Researcher: A helix tryptophan lying beside a short strand marks this site on the target, a STAS/SEC14 domain-containing protein from Sphingobium. The binder is a nanobody, numbered sequentially rather than by an antibody scheme.

Target: MRVFSPAARGHLAFEVRERDGCVRVFGAGLWSPDEAQAHFRALEQTILKLRRERAPVRVLVNLREAAVQTAQTADLMRTWTARIYRAADRVAVVCATTLLALQIRHVANVPNLATFQDVFLAEEWIGEPDPA

Starting nanobody: EVQLVESGGGLVKPGGSLRLSCAASGFTVSEYLTAWFRQAPGKEREFVSAINWGGITFYARSVKGRFTISRDNAKNSLYLQMNSLRAEDTAVYYCAADSDPLVSYSSSKYGYWGQGTLVTVSS

In silico complex, binder last:
Amino acid sequence: MRVFSPAARGHLAFEVRERDGCVRVFGAGLWSPDEAQAHFRALEQTILKLRRERAPVRVLVNLREAAVQTAQTADLMRTWTARIYRAADRVAVVCATTLLALQIRHVANVPNLATFQDVFLAEEWIGEPDPA
Amino acid sequence: EVQLVESGGGLVKPGGSLRLSCAASGFTVSEYLTAWFRQAPGKEREFVSAINWGGITFYARSVKGRFTISRDNAKNSLYLQMNSLRAEDTAVYYCAADSDPLVSYSSSKYGYWGQGTLVTVSS
């Protein structure tokens, strides 16, 4: 995992954890609209592939190093989350600040999403069995 | 003024059930993170369950499968259905709320609290 200084530059990356297929996103700083767009395109292709092989998908988004995003970037987040995720998916977002958590609540169009202060709690929730 | 008022506590035998209620005023319950905590004698207040703005529920491992958190937005109320009660569930149960939507098991995260309702599980 890469860690960037929160004040230096924006960074968005993701990987797929081999053992369970959990998608793990890492975000730091402030993202340009172009960076966000490129990230979401790549994420969508990966999730489509995962959905063919296993479904539903589980995503842990670690934003502890991220800033509150601009309105333009937030609009992209709204559009892409509505496009990418389905009701059966499970998305955990880890935030360090109340302001970012409120932004996520406002813009993320994901039916099964929760925000967490602690990555350990997010991991526990992501690991729970699907409901019967 | 934000207020939370718990009710429904009492004495119950092991294996029994109780339903706790928390009437909220001064805020809209569905817009806040709302939770139940409990405190047994001589122990620290511990997380029991929470429900977020989107209706996603969270449970402490010790109560998962036995307790169910819910809310009624029309009554602006939070509930805790407690089934298969055990002696170790004996505690004062507190309703808690916070405008910050970040889920946390720490009682210090929550800004608003009720006065508590006692649940005693005893033979």

How do they meet?

Modeller: All structures and effects on binding here are computed, with nothing measured at the bench. The binder's CDR2 rests Ile56 and Phe58 against that tryptophan, target Trp125. CDR3 runs along the strand, making backbone hydrogen bonds to target Thr115 and Gln117. Framework Arg61 and Lys64 form salt bridges with target Glu124 and Glu128.

Researcher: What does p.Asn52Leu do in the binder's CDR2?

Modeller: That mutant is far inferior to the start by the score. Asn52 hydrogen-bonds to the backbone of target Leu113, and with leucine no reliable complex emerges. Leucine's side chain cannot make that bond, which probably explains the loss.

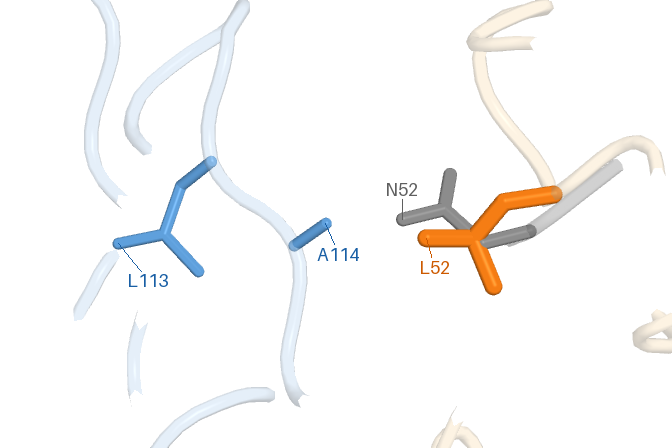
The replacement p.Asn52Leu beside target Leu113 and Ala114, with the old side chain gray, the new one orange and target residues blue. Each close-up shows one of several predicted models, with close polar atoms joined by dashes; some don't hold up in repeat predictions, and the text doesn't count them.

Researcher: And p.Ser30Asp in CDR1?

Modeller: It scores about level with the start. Ser30 has no stable contact, and aspartate only grazes target Arg105, apparently too little for the opposite charges to help. Serine stays.

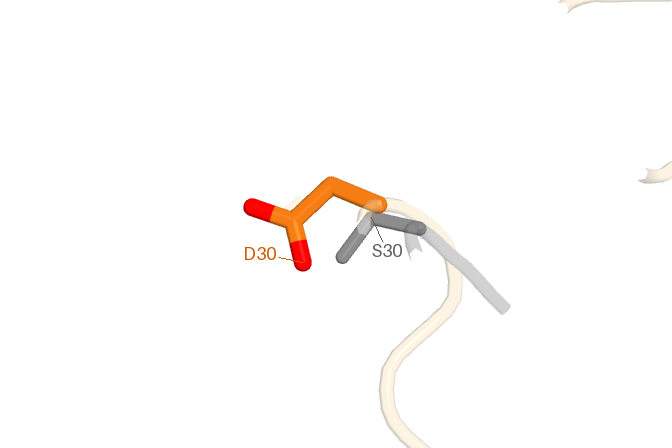
The replacement p.Ser30Asp, with no target residue near enough to draw.

Researcher: How does p.Pro101Tyr fare in CDR3?

Modeller: By the score it is inferior. Pro101 sits against target Ala101 and Leu102. Tyrosine keeps the backbone bond to target Thr115 and adds packing and a hydrogen bond with target Arg105, but leaves Ala101. Binder Glu31 also loses its backbone bond to that arginine, and binder Trp53 parts from target Leu113. The larger ring seems to gain contacts at its neighbours' expense.

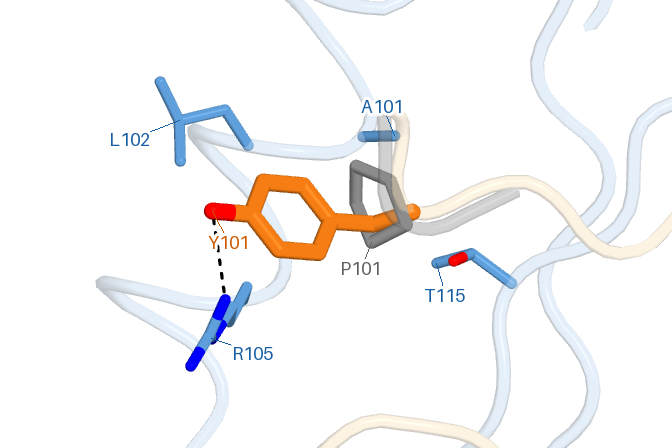
The replacement p.Pro101Tyr with target Ala101, Leu102, Arg105 and Thr115.

Researcher: What about p.Asp100Arg next door?

Modeller: It is inferior by a wide margin. Asp100 touches and hydrogen-bonds to target Thr98, whereas the mutant cannot be placed with confidence. A long, positive side chain likely fits poorly where a short acceptor meets this helix.

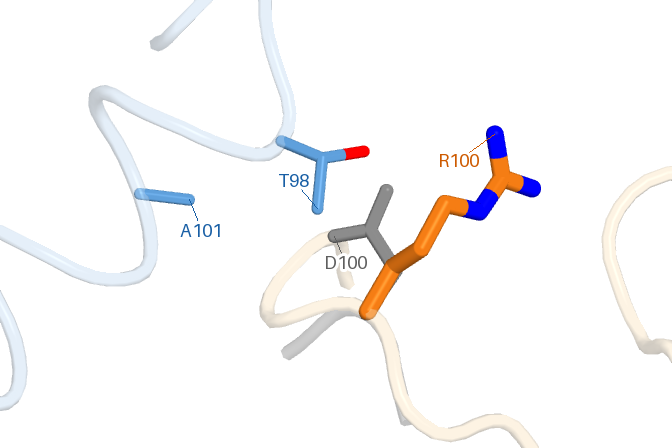
The p.Asp100Arg mutant laid onto the earlier design's pose, with target Thr98 and Ala101.

Researcher: Does p.Leu102Ile in CDR3 change anything?

Modeller: The score is essentially unchanged, so the start remains the current lead. Both isomers lie against target Cys95, Ala101, Thr115, Phe116 and Gln117, suggesting that this spot tolerates either branching pattern.

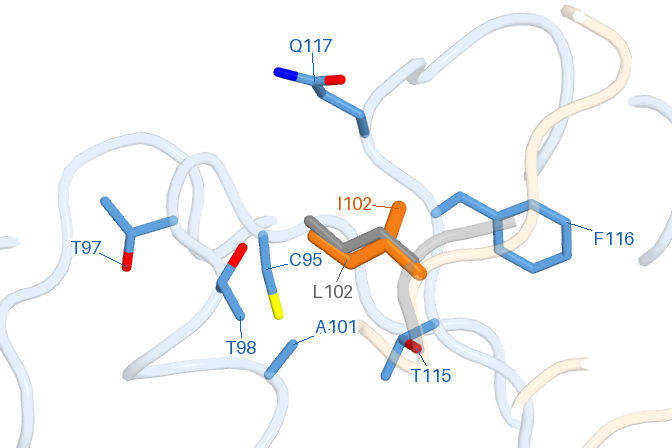
The replacement p.Leu102Ile among target Cys95, Ala101, Thr115, Phe116 and Gln117.

Researcher: What comes of p.Glu31Trp + p.Ile56Val, spanning CDR1 and CDR2?

Modeller: A far inferior mutant by the score. In the current lead, Glu31 makes a backbone bond to target Arg105, and Ile56 rests on target Asn112 and Trp125. The mutant has no trustworthy arrangement on the target. Added bulk or lost charge at 31 could be responsible, as could the shorter side chain at 56, but the pair cannot separate them.

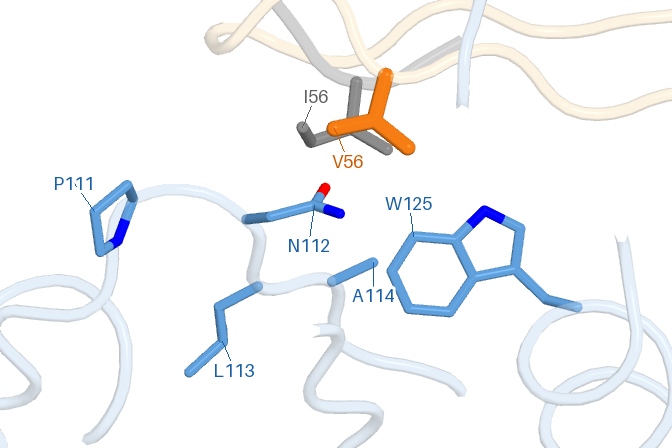
The replacement p.Ile56Val with target Pro111, Asn112, Leu113, Ala114 and Trp125.

Researcher: And p.Tyr105Arg in CDR3?

Modeller: This is superior by the score and becomes the current lead. Tyrosine leans on target Leu121. Arginine keeps that contact, reaches target Phe120 and forms a salt bridge with target Asp118. Its aliphatic stem and charged tip plausibly suit a hydrophobic patch bordered by acids. Elsewhere, binder Ser104 settles against target Gln117, while binder Trp53 loses target Leu113.

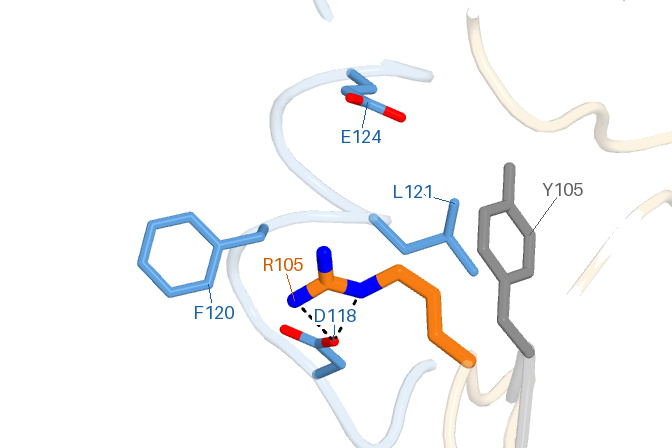
The replacement p.Tyr105Arg with target Asp118, Phe120, Leu121 and Glu124.

Researcher: On that background, how does p.Ser104Gly do?

Modeller: Its score is greatly inferior. Ser104 touches and hydrogen-bonds to target Gln117, while glycine only brushes Gln117 and Leu121. The salt bridge from binder Arg105 to target Asp118 also disappears. Glycine removes the hydroxyl and may loosen the loop that positions the arginine.

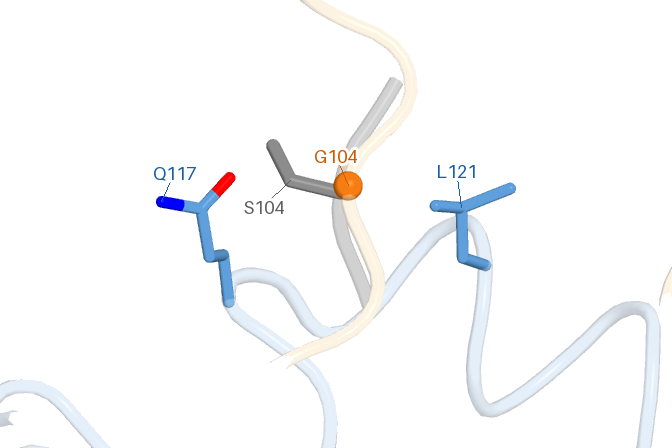
The replacement p.Ser104Gly with target Gln117 and Leu121.

Researcher: What about p.Lys109Phe, further along CDR3?

Modeller: It scores as inferior to the current lead. Both side chains lie against target Gln117, so the contacts do not explain the drop.

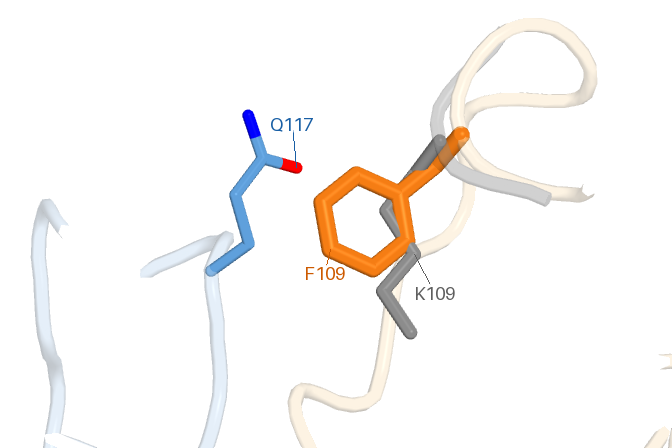
The replacement p.Lys109Phe beside target Gln117.

Researcher: And p.Ser104Tyr?

Modeller: Far inferior by the score. Where serine bonds to target Gln117, tyrosine yields no dependable model of the complex. With both glycine and tyrosine faring badly, I infer that a small polar side chain suits this part of the loop.

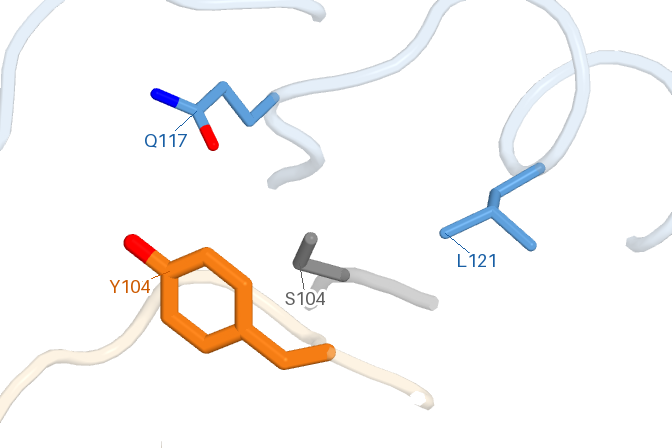
The replacement p.Ser104Tyr with target Gln117 and Leu121.

Researcher: How does p.Gly54Asn + p.Leu102Asn compare?

Modeller: The pair is superior by the score and joins Arg105 in the current lead. In CDR2, Gly54 has no lasting contact, whereas Asn54 hydrogen-bonds to the backbone of target Val110, Pro111 and Leu113. In CDR3, Asn102 gives up leucine's contacts with target Cys95 and Ala101, stays against Thr115, Phe116 and Gln117, and hydrogen-bonds to Thr115 and the Phe116 backbone. Amides both donate and accept hydrogen bonds, which may suit this exposed backbone, though neither replacement can be credited alone.

Around them, binder Trp53 regains target Leu113, binder Arg105 pairs with target Glu124, and binder Lys109 bonds to target Gln117. That glutamine loses its backbone bond with binder Val103 and its contacts with binder Ser104, so serine's value may lie partly in shaping the loop.

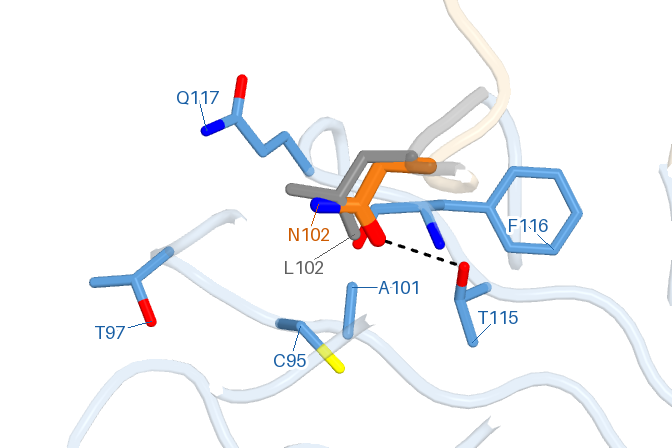
The replacement p.Leu102Asn among target Cys95, Ala101, Thr115, Phe116 and Gln117.

Researcher: What does p.Ser107Ala do in CDR3?

Modeller: It roughly ties with the current lead and is not kept. Neither residue makes a consistent target contact. Binder Trp53 gains target Thr115, while binder Arg61 loses its salt bridge to target Glu124.

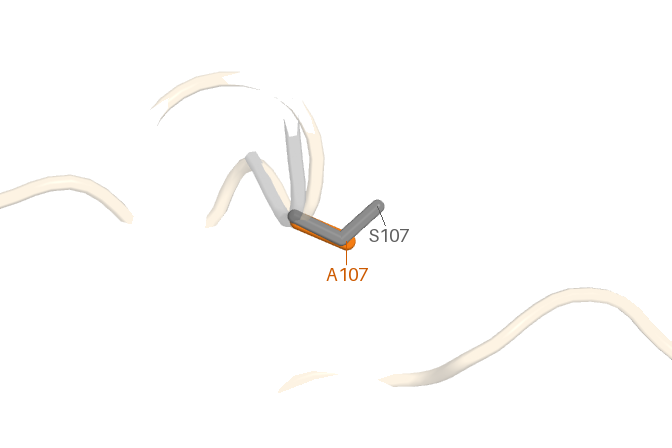
The replacement p.Ser107Ala, with no target residue close enough to show.

Researcher: And p.Asn102Asp + p.Val103Tyr?

Modeller: The score is comparable, so the current lead stands. Aspartate keeps asparagine's packing and a hydrogen bond to target Thr115, but loses the backbone bonds involving Thr115 and Phe116. Tyrosine keeps valine's contacts with those two residues, adding a backbone bond to target Gln117 and contact with target Leu121. Elsewhere, some packing is gained and binder Arg61 loses its salt bridge. Gains and losses may cancel.

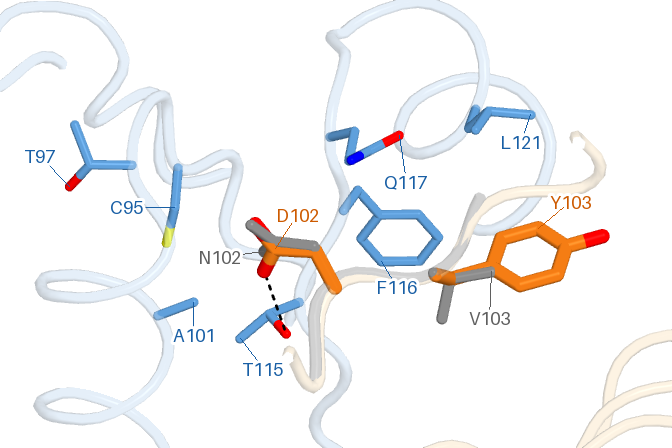
The replacements p.Asn102Asp + p.Val103Tyr with target residues including Thr115, Phe116, Gln117 and Leu121.

Researcher: What of p.Trp53Glu + p.Val103Leu?

Modeller: By the score, that mutant is far inferior. Trp53 lies against target Arg105 and Leu113, while glutamate forms a salt bridge with the arginine but leaves the leucine. Binder Leu103 adds the same contacts as Tyr103. Despite some gains nearby, binder Asn54 loses its bonds to target Val110 and Pro111, and binder Asn102 its packing against target Thr115. The indole may brace CDR2 in a way a salt bridge cannot, but its removal is not isolated here.

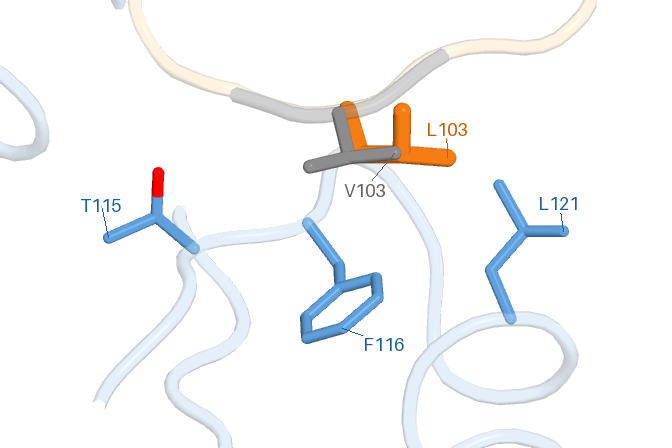
The replacement p.Val103Leu with target Thr115, Phe116 and Leu121.

Researcher: How about p.Ser99Glu in CDR3?

Modeller: It comes out superior by the score and becomes the current lead. Serine and glutamate both merely skim target Leu102. Binder Trp53 gains contact with target Thr115, but that also happens with the neutral p.Ser107Ala, so the contacts leave this gain unexplained.

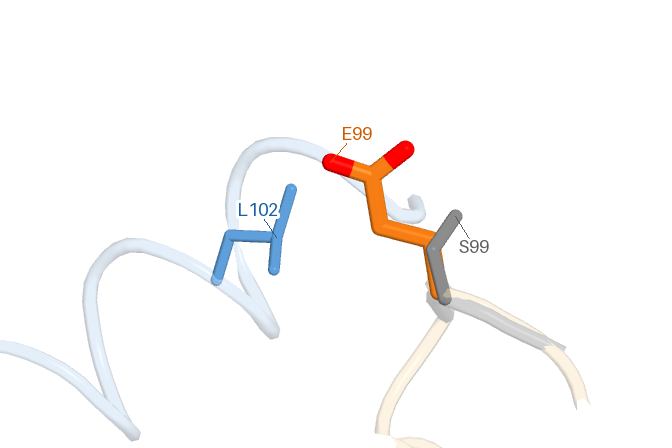
The replacement p.Ser99Glu near target Leu102.

Researcher: Which design is best overall?

Modeller: The one carrying p.Gly54Asn + p.Ser99Glu + p.Leu102Asn + p.Tyr105Arg. It is far superior to the start by the score, and its interface is predicted with confidence.

Final nanobody: EVQLVESGGGLVKPGGSLRLSCAASGFTVSEYLTAWFRQAPGKEREFVSAINWNGITFYARSVKGRFTISRDNAKNSLYLQMNSLRAEDTAVYYCAADEDPNVSRSSSKYGYWGQGTLVTVSS

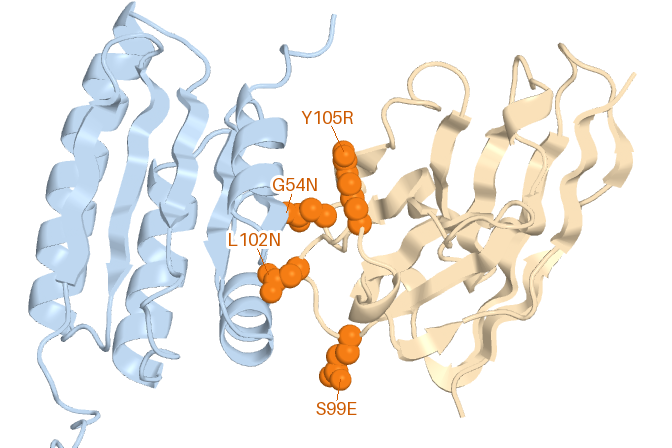
The whole final complex, with the target pale blue, the binder pale orange and side chains that differ from the start as orange spheres.

Researcher: So what does this target want from a binder?

Modeller: The predictions favor hydrogen bonds along the target's loop and strand from Val110 to Gln117, flanked by hydrophobic packing. In CDR2, that means Asn52 and Asn54 facing the target backbone, Trp53 against target Arg105 and Leu113, and Ile56 and Phe58 on target Trp125.

In CDR3, they favor a short acceptor at 100 for target Thr98, compact proline at 101, and backbone pairing from 103 to target Thr115. Binder position 102 accepts aliphatic or small polar side chains, with asparagine's advantage seen only alongside Asn54. Arginine at binder position 105 suits target Leu121 and its acidic neighbours, and glutamate at 99 helps for unclear reasons.

On the binder, the predictions argue against leucine at 52, arginine at 100, tyrosine at 101, glycine or tyrosine in place of Ser104, and phenylalanine in place of Lys109. Paired replacements also suggest caution with Glu31, Trp53 and Ile56. A new salt bridge or hydrogen bond is worth weighing against whatever the neighbouring residues lose.